# Shaping a minibinder against a tail fiber assembly protein

A methionine, with its long, flexible, sulfur-bearing side chain, lies on a helical face of the tail fiber assembly protein from Pseudomonadota. That face and a neighboring loop formed the target site for a 79-residue minibinder. All structures were computed, and every verdict on binding came from a prediction about the interface rather than a measurement.

Target sequence: MPDSKGNTPSIGWTFKKGIFSPPPLTEDELEKNNEKAIAANSAMKQLLMEEASKEISIFQDAVDLDMAKDEEALALPKWKKYRVLLSRVDANVAEPVSWPEKP

Starting binder sequence: SSKEREKLEKRLEKLLEEILEQQSSPNVHQNAREIIRLIKKKELKRYSKPAKILAIALPENAKEMKKELESLLEEIIAQ

Predicted starting complex, target first:
């Protein structure tokens, strides 16, 4: 009988209470999944850093040119704080990262 | 074609819900929930990069979901 993905049971599967379960991940698969989690966290930090830098650059230009709306001028230091906090996040980990809250 | 984009976004949201049901990784859940939030807030330009990051995070036993996600994103970007 197929599992939720349509696969058929094979060697290593277990059977309990009328349900087949796939085998646990191998050490190689766990290591690869761990590497994927690290890569995803690192890519997310890079994405968030790039977004923050873009926002700060635009708001800073507006302030420098005396073109900033009140909201933009108030947001600029919040975005700068956010980027500082973000830069200190260790994203080279496999666990879910606690990202600082966007302004 | 905003109607076609809306249909594709509904399919993406449904796929993300399937990922949440079938995957146990907290990293996958964190990423999938964020994309759903962006879709619901109509942050149209902002979810494609996080969705590509989710494709990276999907484990080896989820290759079919990864392919489906990548294919759907390509269709959305083409709109």
């Amino acid at each position: 009988m197929p599992d939720s993905k349509g696969n058929t049971p094979s060697i290593g599967w277990t059977f309990k209470k009328g349900i087949f379960s796939p085998p646990p991940l191998t050490e190689d698969e766990l290591e690869k999944n761990n590497e994927k989690a690290i890569a995803a966290n690192s890519a997310m930090k890079q994405l968030l850093m790039e977004e923050a830098s873009k926002e700060i650059s635009i708001f800073q230009d507006a302030v420098d040119l005396d073109m900033a709306k009140d909201e933009e001028a108030l947001a600029l230091p919040k975005w700068k704080k956010y980027r500082v906090l973000l830069s200190r996040v260790d994203a080279n980990v496999a666990e879910p990262v606690s990202w600082p809250e966007k302004p | 074609s905003s109607k076609e984009r809306e249909k594709l976004e509904k399919r993406l949201e449904k796929l993300l819900e399937e990922i949440l049901e079938q995957q146990s990784s907290p990293n996958v859940h964190q990423n999938a929930r964020e994309i759903i939030r962006l879709i619901k807030k109509k942050e149209l330009k902002r979810y494609s990069k996080p969705a590509k990051i989710l494709a990276i995070a999907l484990p080896e036993n989820a290759k079919e979901m990864k392919k489906e996600l990548e294919s759907l994103l390509e269709e959305i970007i083409a709109q």

## Candidate 1: A57L

If tested, A57L was expected to come out behind the starting design. Ala57, in the binder's third helix, had only grazed the target's Lys36 and Ala40. With leucine there, the binder could not be placed reliably, which suggested too little room for a larger side chain. Alanine was retained.

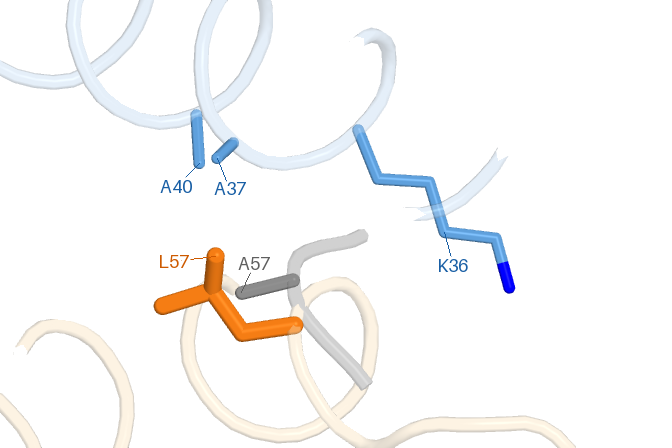
A57L is shown with the old side chain in gray, the new one in orange, and target residues Lys36, Ala37 and Ala40 in blue. The close-ups each come from a single predicted structure, whose polar contacts are dashed; some don't hold up in repeat predictions, and the text doesn't count them.

## Candidate 2: K49M

The predicted affinity of K49M was classed as compromised relative to the start. Lys49, also in binder helix 3, had rested against the target's Leu47, whereas methionine gave no dependable bound arrangement. Methionine ordinarily suits a leucine neighbor, so this contact did not explain the loss. Lysine stayed.

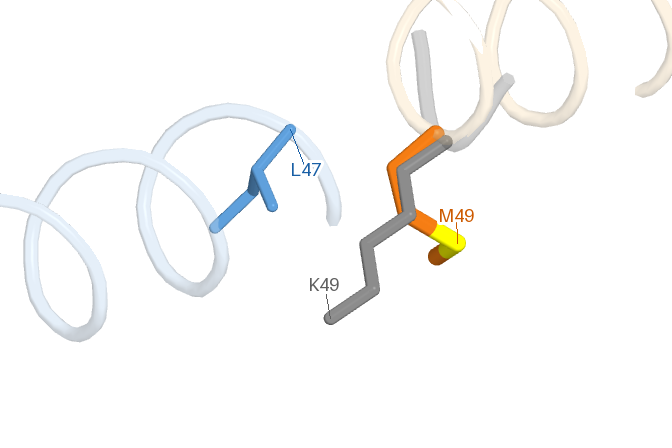
K49M is shown beside target residue Leu47.

## Candidate 3: E60W

Should the binder carry E60W, its affinity was predicted to fall. From a binder loop, Glu60 had packed against the target's Lys32 and Lys36, with a salt bridge to Lys36 and a backbone hydrogen bond to Asn33. Tryptophan yielded no trustworthy complex, plausibly because a bulky, neutral ring could not replace a carboxylate among lysines. The mutation was dropped.

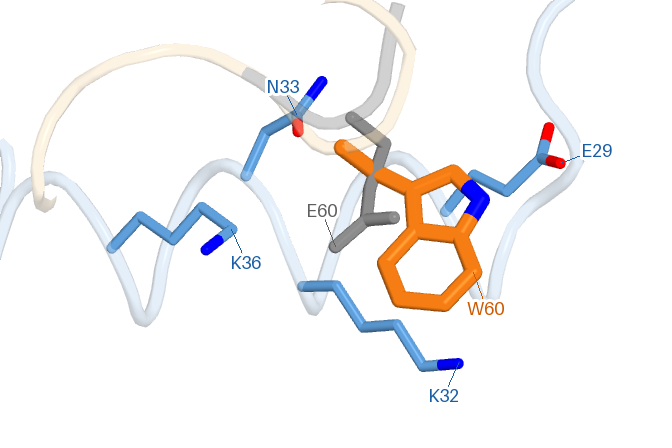
E60W is shown with target residues Glu29, Lys32, Asn33 and Lys36.

## Candidate 4: P50E

Once P50E was made, the modelled interaction was greatly strengthened. Pro50 in binder helix 3 had leaned on the target's Leu47, while glutamate lay against Met44 instead. The longer side chain may have fitted the methionine better, and removing proline, which lacks a backbone amide hydrogen, may also have helped the helix. P50E was carried forward.

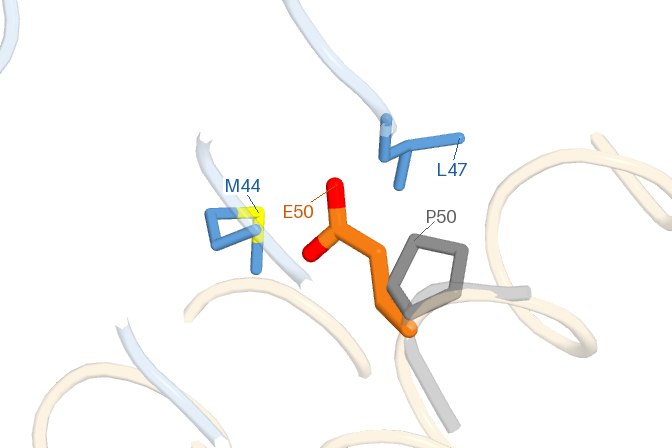
P50E is shown with target residues Met44 and Leu47.

## Candidate 5: N31L

For N31L, predicted binding improved relative to the best design so far. Position 31, in binder helix 2, made only glancing contact with the target's Met44 before and after. Leucine's nonpolar surface or greater helix propensity might have helped, though the contacts revealed no cause. N31L was kept alongside P50E.

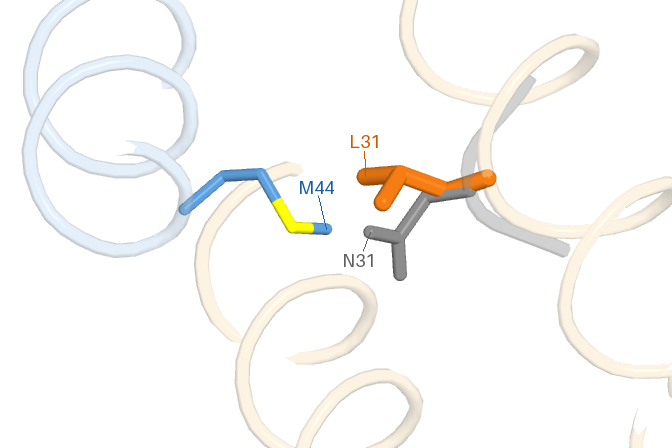
N31L is shown beside target residue Met44.

## Candidate 6: P26F

In a test, P26F was expected to trail the best design so far. Proline and phenylalanine at this position in binder helix 2 both met Pro96 in the target's loop, but binder Gln30 lost its hydrogen bond to the backbone of target Val97. The larger ring probably disturbed the fit along the loop. Proline remained.

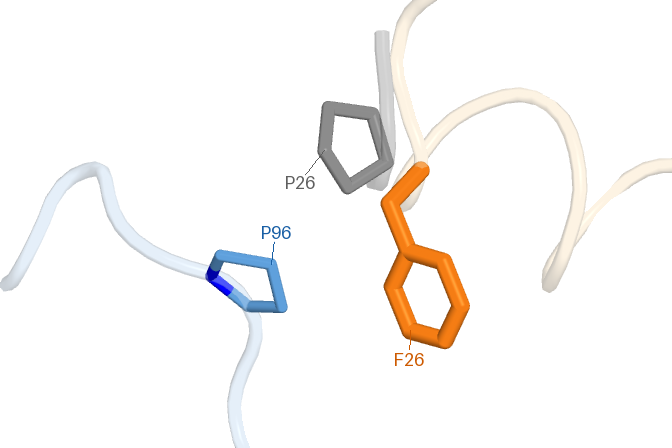
P26F is shown beside target residue Pro96.

## Candidate 7: E50A

Computed affinity for E50A was severely compromised. Binder position 50 exchanged its contact with the target's Met44 for one with Leu47, and the binder shifted. Its Gln30 gained a hydrogen bond to target Trp99, and its Glu34 settled against target Leu47, near the like-charged Glu51. Packing was lost between binder Asn27 and target Pro96, and between binder Lys49 and target Leu47.

Because alanine favors helices, the result implied that the benefit of P50E went beyond removing proline. Glutamate was retained.

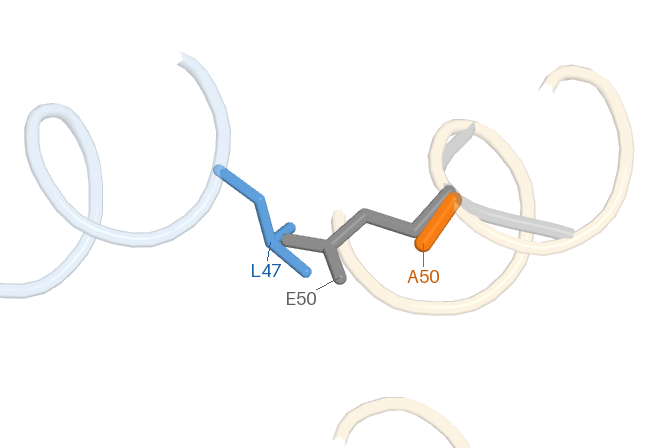
E50A is shown with target residue Leu47, the old binder superimposed on the new pose.

## Candidate 8: A57L

Should the binder carry A57L on top of P50E and N31L, its affinity was predicted to fall steeply. Binder Ala57 had again just brushed the target's Lys36 and Ala40, and leucine again left the binding geometry uncertain. The other mutations had apparently opened no extra room, and alanine stayed.

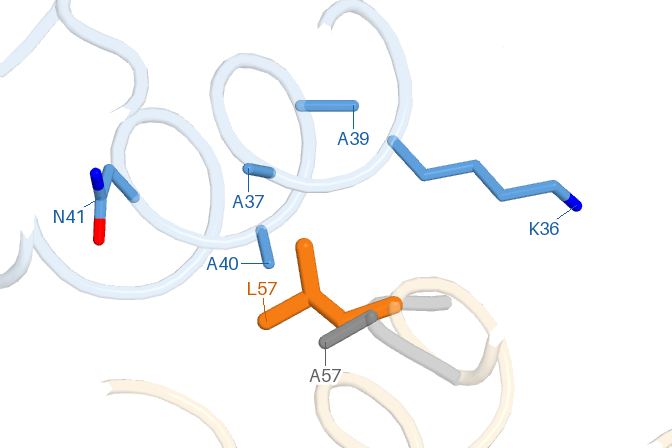
The A57L variant is superimposed on the earlier design's pose, with target residues Lys36, Ala37, Ala39, Ala40 and Asn41.

## Candidate 9: L58I

With L58I in place, the modelled interaction was preserved at about the level of the best design so far. Either residue in this binder loop only skimmed the target's Lys36, as might be expected of such similar side chains. A new contact between binder Asn61 and target Leu25 brought no evident advantage, and leucine was kept.

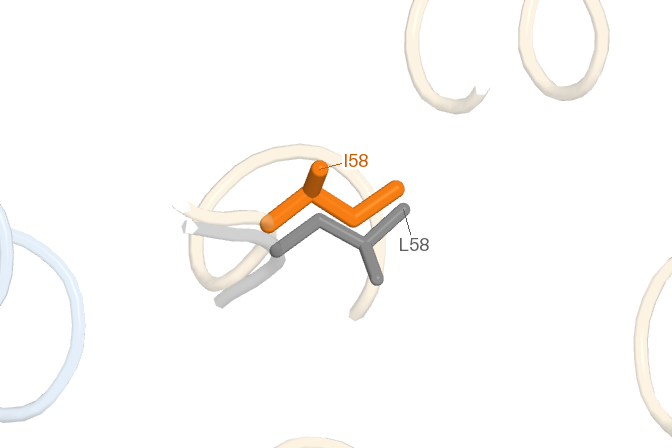
L58I is shown with no target residue near enough to be drawn.

## Candidate 10: E50H

For E50H, computed binding deteriorated relative to the best design so far. Histidine at binder position 50 kept the contact with the target's Met44 and added Leu47. Touching the methionine was therefore not sufficient, and a rigid ring perhaps fitted less well than a flexible chain. The mutation was set aside.

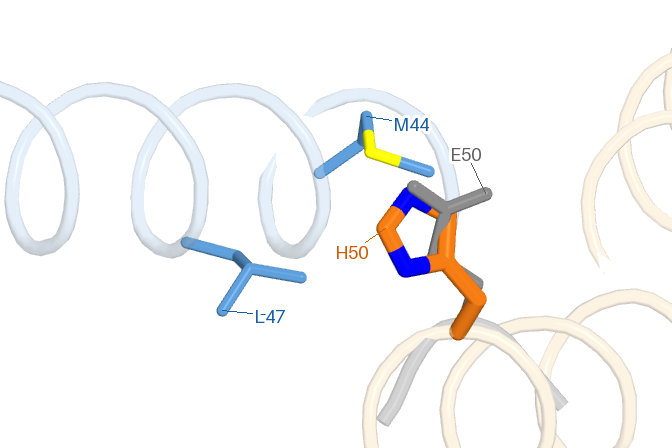
E50H is shown with target residues Met44 and Leu47.

## Candidate 11: E50Q

If tested, E50Q was expected to finish about level with the best design so far. Glutamine lay against the target's Met44 just as binder Glu50 had. Since the two have nearly the same shape, reach and flexibility seemed to matter more here than negative charge. Glutamate remained in the design.

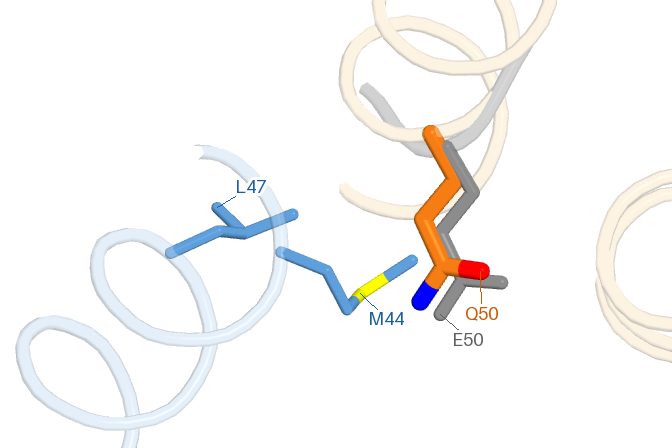
E50Q is shown with target residues Met44 and Leu47.

## Candidate 12: I53E

The predicted affinity of I53E was heavily compromised. Ile53 in binder helix 3 had nestled among the target's Ala40, Ala43, Met44 and Leu47. Glutamate produced no credible placement, most likely because burying a charge on this nonpolar patch would strip away its water without supplying a partner. Isoleucine stayed.

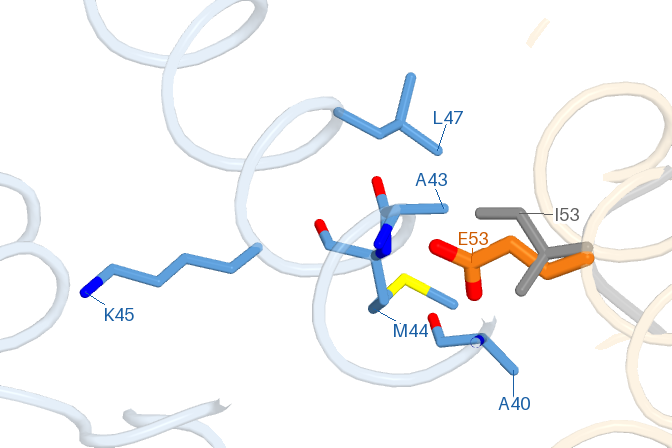
The I53E variant is superimposed on the earlier design's pose, with target residues Ala40, Ala43, Met44, Lys45 and Leu47.

## Candidate 13: I56E

Were the binder to carry I56E, its affinity was expected to decline. Ile56 in binder helix 3 had covered the target's Ala39 and Ala40, whereas glutamate merely grazed Lys36. New hydrogen bonds joined binder Asn27 to target Asn41 and, through backbone, binder Leu58 to target Lys36. They apparently did not repay the lost nonpolar packing, and isoleucine was retained.

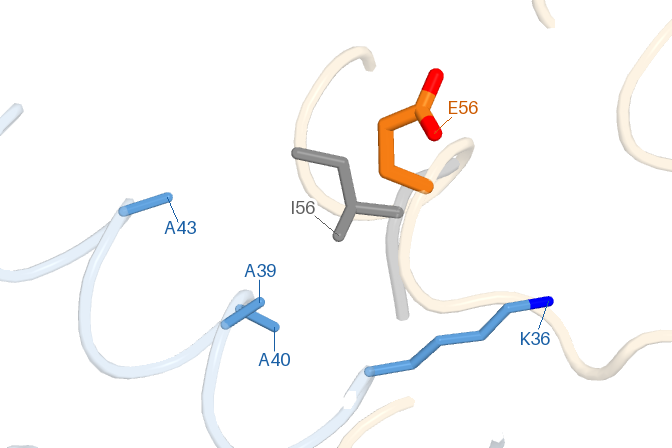
I56E is shown with target residues Lys36, Ala39, Ala40 and Ala43.

## Candidate 14: N27H

Once N27H was made, the computed interaction was undermined. Asn27 in binder helix 2 had touched the target's Pro96 and hydrogen-bonded to the backbone of Ala94. Histidine still met Pro96 but bonded to and packed against target Asn41, while binder Arg46 gained contact with target Glu51. The polar ring may have suited the loop less well, and it was not adopted.

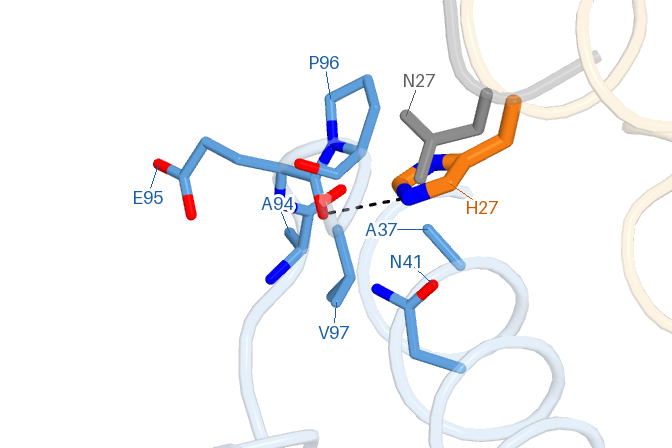
N27H is shown with target residues Ala37, Asn41, Ala94, Glu95, Pro96 and Val97.

## Candidate 15: N27V

For N27V, predicted binding improved on the best design so far. Valine gave up the hydrogen bond to the target's Ala94 but packed against its Ala37, Glu95 and Pro96. Binder Gln30 also gained contact with target Pro96, and binder Lys66 no longer sat near the like-charged target Lys36. Compact nonpolar packing seemed to serve better here than the hydrogen bonds of asparagine or histidine. N27V was carried forward.

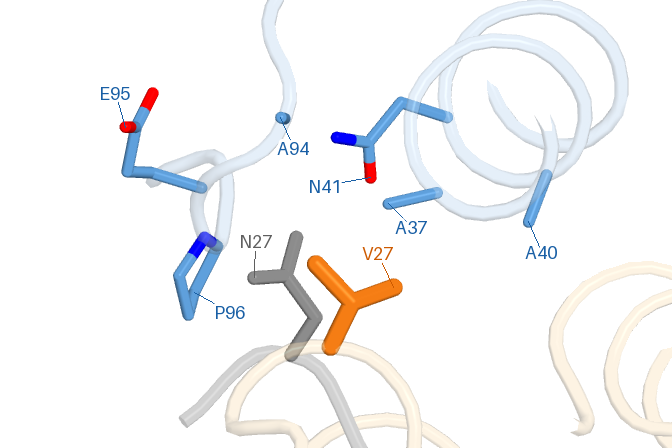
N27V is shown with target residues Ala37, Ala40, Asn41, Ala94, Glu95 and Pro96.

## Candidate 16: L58G

Put to a test, L58G was expected to fall far behind the best design so far. Binder Leu58 had scarcely reached the target's Lys36, while glycine formed a backbone hydrogen bond to it, and binder Val27 gained contact with target Asn41. These gains did not explain the loss. Glycine may have loosened the loop or removed support within the binder, and leucine was kept.

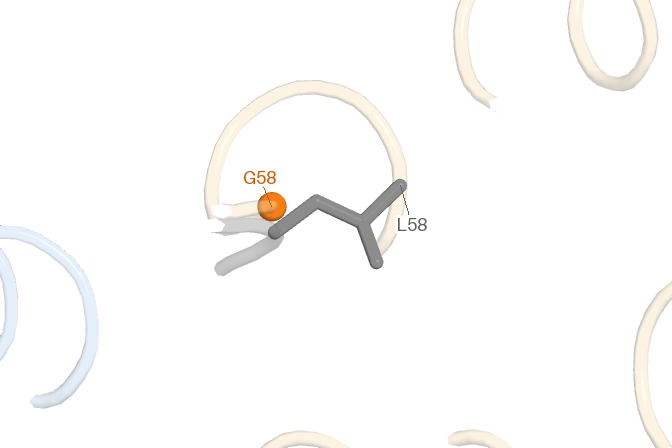
L58G is shown with no target residue near enough to be drawn.

## The final design

The best design overall was candidate 15, which combined P50E, N31L and N27V. It was predicted to bind far better than the start, and its interface was modelled with confidence.

Final binder sequence: SSKEREKLEKRLEKLLEEILEQQSSPVVHQLAREIIRLIKKKELKRYSKEAKILAIALPENAKEMKKELESLLEEIIAQ

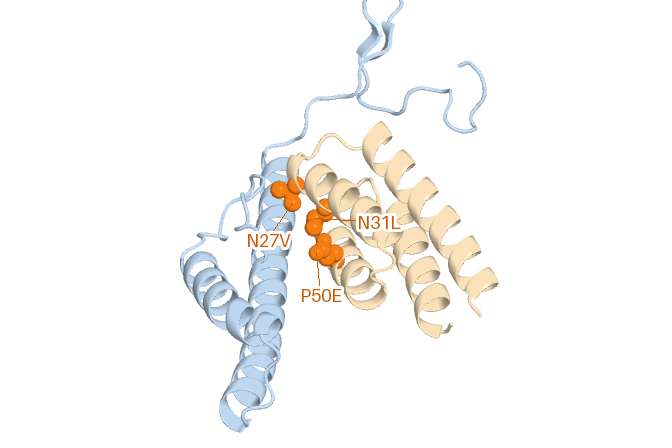
The whole final complex is shown with the target in pale blue, the binder in pale orange, and side chains that differ from the start as orange spheres.

## What this target wants from a binder

Along the target helix, the predictions favored nonpolar packing by binder Ile53 on the patch around Met44 and by binder Ile56 against Ala39. Binder position 50 did best with a long, flexible side chain reaching Met44, either glutamate or glutamine. On the flanks, the models preferred binder Lys49 against target Leu47 and an acidic binder Glu60 paired with target Lys36.

At the target loop around Pro96, they favored the binder's compact Pro26 and Val27, with its Gln30 hydrogen-bonded to the backbone of target Val97. Binder positions with little direct contact also mattered: leucine was preferred at 31, alanine at 57, and leucine or isoleucine at 58.

The predictions disfavored negative charge at binder positions 53 and 56, the aromatic rings tried at 26, 27, 50 and 60, proline or alanine at 50, methionine at 49, leucine at 57 and glycine at 58, even where such mutations brought new hydrogen bonds.